The target is a DUF1844 domain-containing protein from a Candidatus Bathyarchaeota archaeon.

Target sequence: MSDEFQQIDLLDLEIEEIFRFFIGLTSNKALQYLGISLKEGETVEKDLVRSRLAIDITDYLVKKMDPYLEDEEETHLKQMVSNLQFTYFRESN

Starting nanobody, numbered sequentially along its chain: QVQLQESGGGLVQPGGSLRLSCAASGTLFELFIMGWYRQAPGKERELVASIDNNGNTLYAESVEGRFTISRDNVKNTLYLQMNSLKPEDTAMYYCRDYTTRSWGQGTQVTVSS

Every structure and binding outcome described here is computed, not measured.

## Candidate 1: position 96

Q: Is the binder's Arg96→Tyr mutation predicted to be affinity-enhancing, affinity-reducing or neutral?

A: Affinity-enhancing, in the model. In CDR3, Arg96 forms a salt bridge with the target's Glu70, whereas tyrosine hydrogen-bonds to it and packs against it. That fit may outweigh the loss of polar links elsewhere, including binder Arg101's salt bridge to target Glu17. This candidate becomes the baseline, the design to beat.

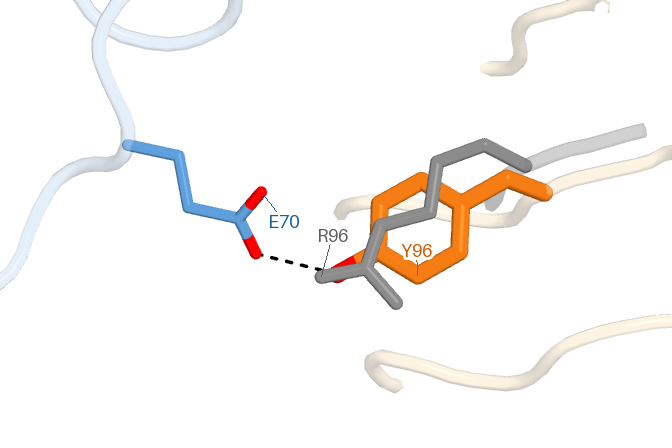
Arg96→Tyr beside Glu70, with the old side chain gray, the new one orange and target residues blue. Each close-up shows one of several predicted models, with close polar atoms joined by dashes; the text counts only contacts that most of the models share.

## Candidate 2: position 99

Q: If the binder carried Thr99→Ile, would its predicted binding get stronger?

A: No, it is predicted to weaken. Both CDR3 side chains lie against the target's Arg20 and Phe21, so the contacts do not explain the drop. Thr99 stays.

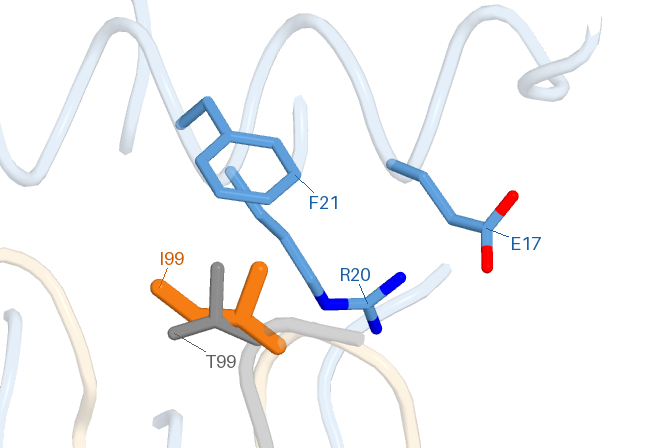
Thr99→Ile with target Glu17, Arg20 and Phe21.

## Candidate 3: positions 50 and 51

Q: Should Ser50→Asn with Ile51→Pro be avoided?

A: Yes, predicted binding drops sharply. In CDR2, Ser50 hydrogen-bonds to the target's His76 and Ile51 only grazes it. The mutant cannot be placed reliably on the target. Proline might distort the backbone, but this pair cannot separate the two effects.

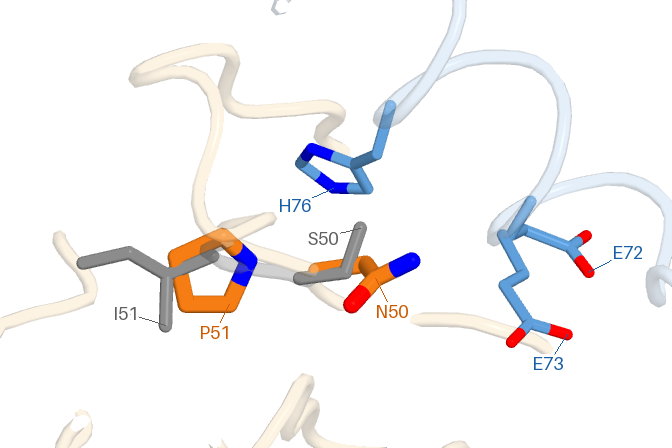
Ser50→Asn and Ile51→Pro overlaid on the earlier pose, near target Glu72, Glu73 and His76.

## Candidate 4: position 56

Q: If Asn56→Asp were made, would binding suffer?

A: Yes, it is expected to suffer. Asn56 in CDR2 has little contact with the target, while aspartate hydrogen-bonds to target Asn83. However, binder Asn53 stops packing against target Asn28, and the added negative charge may suit this acidic target poorly. The baseline stands.

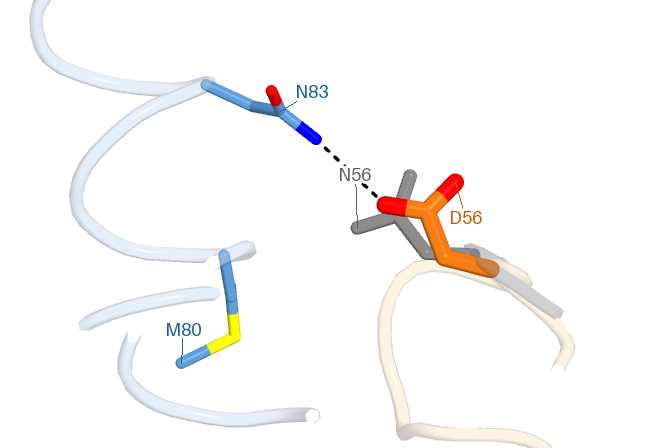
Asn56→Asp with target Met80 and Asn83.

## Candidate 5: positions 50 and 58

Q: Could you tell me whether Ser50→Asp with Leu58→His improves predicted affinity?

A: No, predicted affinity falls steeply. Aspartate keeps serine's hydrogen bond to the target's His76, but histidine gives up leucine's packing against Thr75 and His76. Lost hydrophobic cover or a new charge near the target's glutamates could be responsible. Neither mutation is kept.

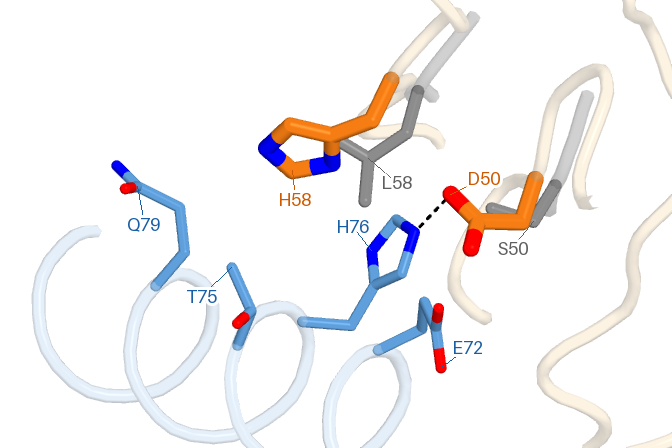
Ser50→Asp and Leu58→His with target Glu72, Thr75, His76 and Gln79.

## Candidate 6: positions 32 and 98

Q: Is modelled binding worse or better with Phe32→His and Tyr98→Gln?

A: Much worse in the model, which finds no trustworthy pose. In the baseline, Phe32 of CDR1 rests on the target's Phe21, and Tyr98 of CDR3 lies against Glu70, Glu72 and Glu73. Smaller, more polar replacements plausibly weaken both patches.

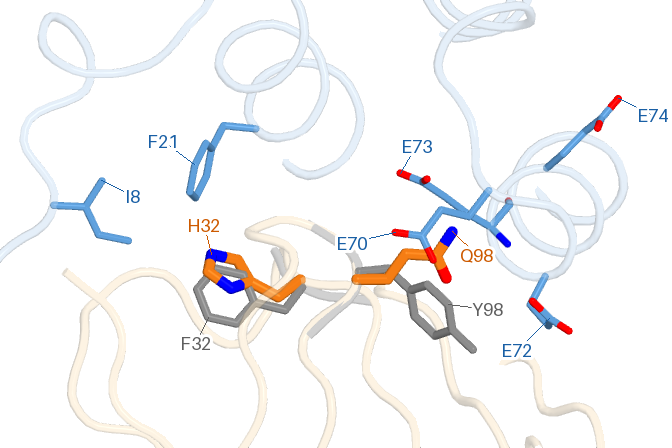
Phe32→His and Tyr98→Gln overlaid on the earlier pose, with target residues including Phe21, Glu70, Glu72 and Glu73.

## Candidate 7: position 53

Q: Would you class Asn53→Tyr as affinity-enhancing, affinity-reducing or neutral?

A: Affinity-reducing, by prediction. Asn53 in CDR2 hydrogen-bonds to the target's Ser27, Asn28 and Gly24 backbone. Tyrosine merely packs on Gly24, and the binder's Glu30 and Asp52 also lose hydrogen bonds. A compact amide seems to fit this polar spot better than a ring, and Asn53 stays.

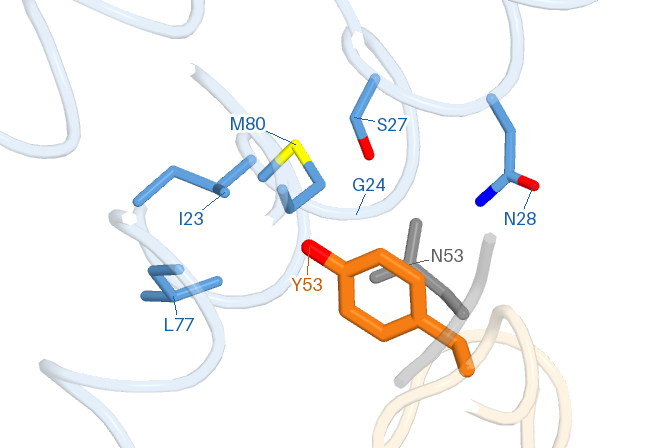
Asn53→Tyr with target residues including Gly24, Ser27 and Asn28.

## Candidate 8: position 50

Q: Would Ser50→Asn alone make binding stronger?

A: No, it is predicted to become far weaker. Asparagine keeps serine's contacts with the target's His76 and adds a backbone hydrogen bond, but binder Ile33 loses its packing on that histidine. The larger side chain may crowd the site. This mutation could by itself account for much of candidate 3's drop, and it is discarded.

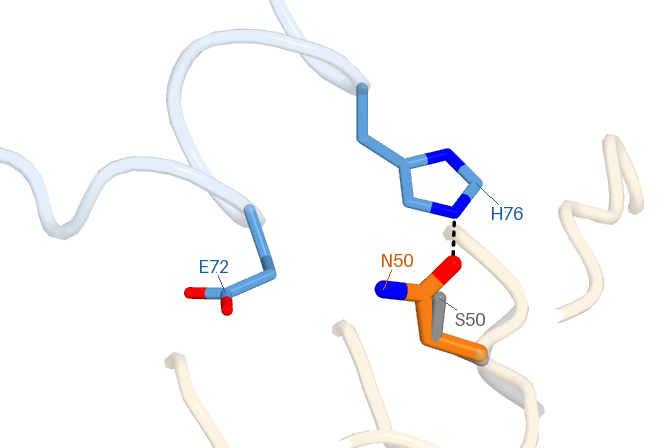
Ser50→Asn with target Glu72 and His76.

## Candidate 9: positions 32 and 100

Q: Should Phe32→Ile with Thr100→Lys be avoided?

A: No, the pair boosts predicted binding. Isoleucine preserves the hydrophobic contact with the target's Phe21. Lysine gives up threonine's packing there and only brushes Leu13, Glu17 and Phe21, though its charge may complement Glu17. Binder Leu31 and Ile33 gain packing on target Phe21 and Glu73, respectively. Neither mutation can be credited alone, and both enter the baseline.

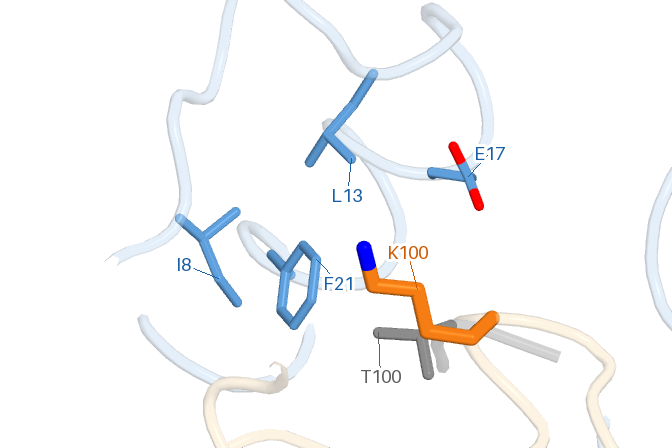
Thr100→Lys with target Ile8, Leu13, Glu17 and Phe21.

## Candidate 10: positions 52 and 54

Q: If Asp52→Leu and Asn54→Gln were made, would binding suffer?

A: Yes, predicted binding suffers badly, and no dependable pose emerges. In the baseline's CDR2, Asp52 hydrogen-bonds to the target's His76, while Asn54 bonds to Asn28 and packs on Leu31 and Met80. Leucine's side chain cannot hydrogen-bond, which may matter here. Neither change is adopted.

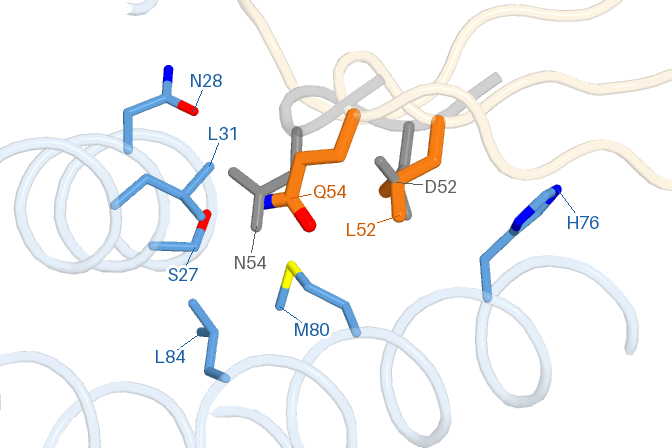
Asp52→Leu and Asn54→Gln with target residues including Asn28, Leu31, His76 and Met80.

## Candidate 11: positions 30 and 53

Q: Please tell me, does Glu30→Leu with Asn53→Gln improve affinity?

A: No, computed affinity drops a long way. The backbone hydrogen bond from CDR1 position 30 to the target's Asn28 disappears. Gln53, like tyrosine earlier, packs on target Gly24 without asparagine's hydrogen bonds, and binder Asp52 and Asn54 lose theirs too. This network appears sensitive to side-chain length, although Leu30 may share the blame. The baseline stands.

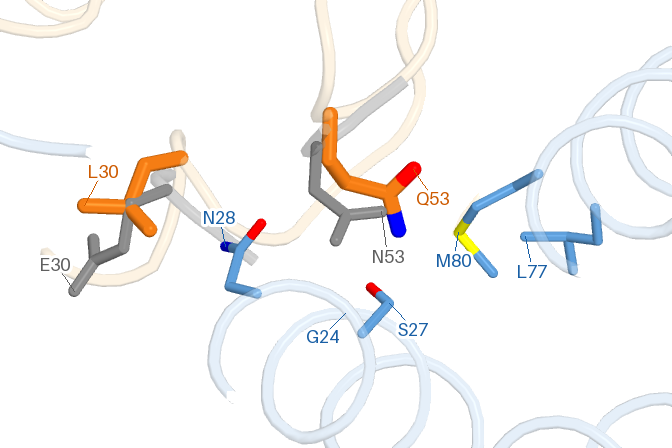
Glu30→Leu and Asn53→Gln with target residues including Gly24, Ser27 and Asn28.

## Candidate 12: positions 54 and 56

Q: Is binding worse or better with Asn54→Gln and Asn56→Gly?

A: It is predicted to be better. Gln54 trades a hydrogen bond to the target's Asn28 for one to the Ser27 backbone, while still packing on Leu31 and Met80. Gly56 replaces a scarcely engaged side chain and makes a backbone hydrogen bond to target His76, perhaps by letting the loop settle closer. Binder Leu58 and Lys100 also gain packing on target Glu72 and Glu17, respectively.

Both mutations join the baseline. Since Gln54 is tolerated here, Leu52 is the likelier problem in candidate 10.

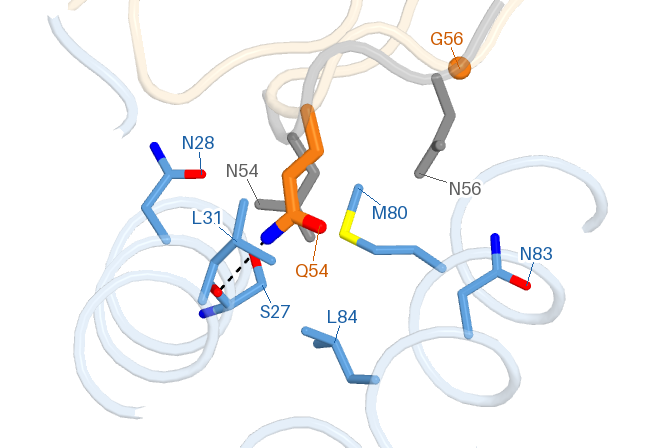
Asn54→Gln and Asn56→Gly with target residues including Ser27, Asn28, Leu31 and Met80.

## Candidate 13: position 96

Q: Does Tyr96→Pro count as affinity-enhancing, affinity-reducing or neutral?

A: Strongly affinity-reducing in the prediction, with the pose left uncertain. Proline cannot reproduce tyrosine's hydrogen bond to the target's Glu70, and it may also distort the base of CDR3. Tyr96 stays.

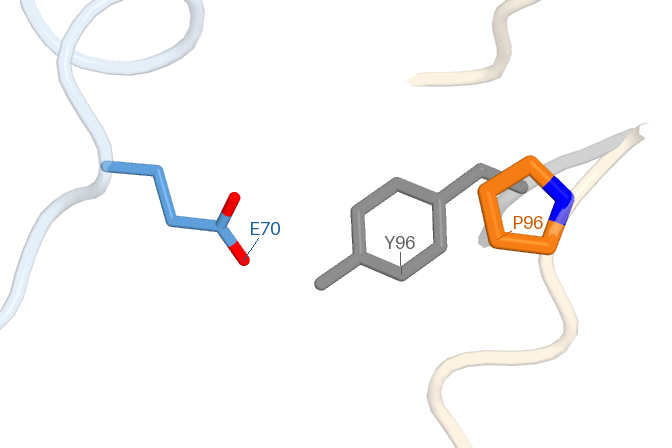
Tyr96→Pro overlaid on the earlier pose, beside target Glu70.

## Candidate 14: positions 31 and 98

Q: If the binder carried Leu31→Tyr and Tyr98→Gln, would binding get stronger?

A: No, it is expected to weaken greatly. In CDR1, Tyr31 keeps leucine's contacts with the target's Gly24 and Leu25 but loses Phe21. Gln98 hydrogen-bonds to target Glu70, yet retains only Glu73 from the ring's broad packing. Both candidates with Gln98 fare poorly, which suggests the ring matters, though neither tests it alone. The pair is set aside.

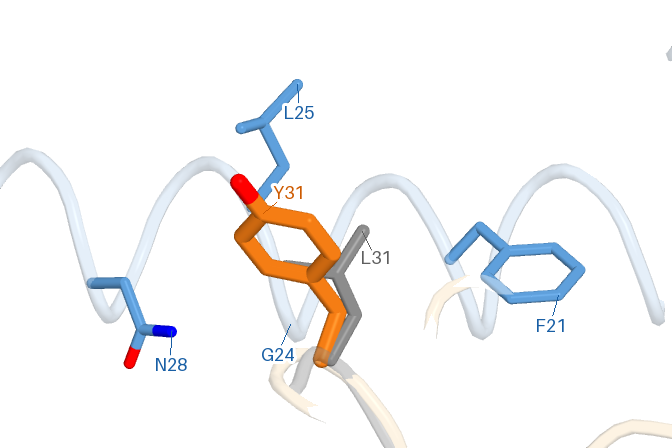
Leu31→Tyr with target Phe21, Gly24, Leu25 and Asn28.

## Candidate 15: positions 33 and 50

Q: Should Ile33→Met with Ser50→Leu be avoided?

A: Yes, predicted binding falls heavily, and the model cannot settle on a pose. Baseline Ile33 packs against the target's Glu73, His76 and Leu77, and Ser50 hydrogen-bonds to His76. Leucine removes that hydroxyl and again adds bulk at position 50, while flexible methionine may fit less snugly than isoleucine.

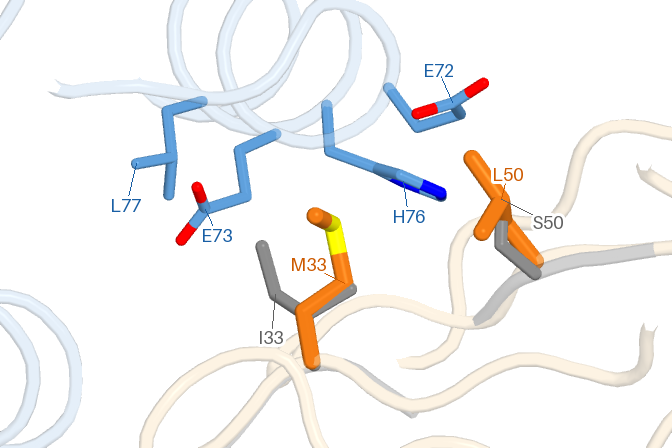
Ile33→Met and Ser50→Leu overlaid on the earlier pose, with target Glu72, Glu73, His76 and Leu77.

## Candidate 16: positions 51 and 99

Q: If Ile51→Val and Thr99→Val were made, would binding suffer?

A: No, predicted binding holds about steady. Position 51 stays at the fringe of the target's His76. Val99 keeps threonine's packing on target Arg20 and Phe21 and adds Glu17. Valine is close to threonine in size, so isoleucine's extra bulk may have been the trouble in candidate 2. The baseline is unchanged.

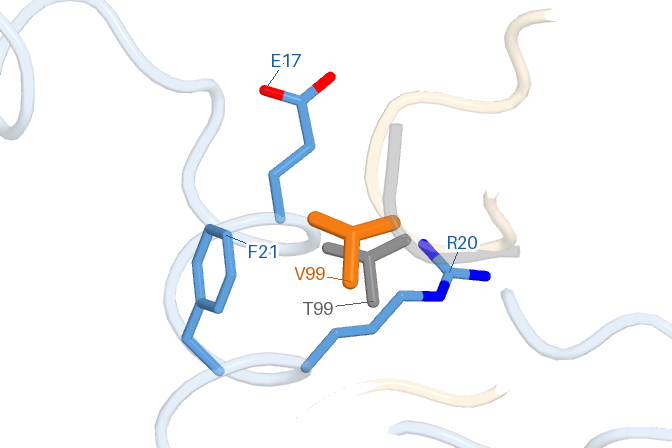
Thr99→Val with target Glu17, Arg20 and Phe21.

## The resulting design

The best design overall is candidate 12, carrying Phe32→Ile, Asn54→Gln, Asn56→Gly, Arg96→Tyr and Thr100→Lys. It is predicted to bind far better than the starting nanobody, with a confidently modelled interface.

Final sequence: QVQLQESGGGLVQPGGSLRLSCAASGTLFELIIMGWYRQAPGKERELVASIDNQGGTLYAESVEGRFTISRDNVKNTLYLQMNSLKPEDTAMYYCYDYTKRSWGQGTQVTVSS

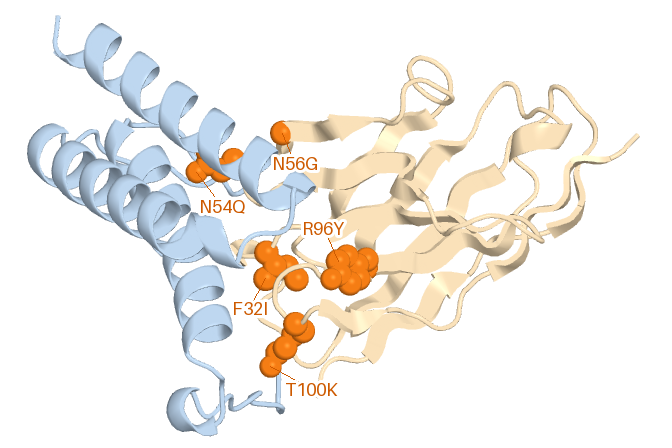
The final complex, with the target pale blue, the binder pale orange and the side chains that differ from the start as orange spheres.

## What the target wants

Around the target's Phe21, the predictions favor hydrophobic cover from binder Leu28, Leu31 and Ile32, with a compact threonine or valine at 99. At target Ser27 and Asn28, they favor hydrogen bonding from binder Asn53, supported by Gln54 and the Glu30 backbone.

Target His76 is best served by hydrogen bonds from a small Ser50, Asp52 and the Gly56 backbone, with Ile33 and Leu58 packed alongside. The target's acidic Glu70, Glu72 and Glu73 suit the binder's tyrosines at 96 and 98. In the final model, binder Lys100 and Arg101 add salt bridges to target Glu17 and Glu70, respectively.

The predictions argue against larger side chains at binder positions 50 and 53, aspartate at 56, proline at 96 and isoleucine at 99. Replacing Asp52 or Tyr98 also looks risky, though that evidence comes only from paired mutations. An extra hydrogen bond does not guarantee better predicted binding, particularly when neighboring packing is lost.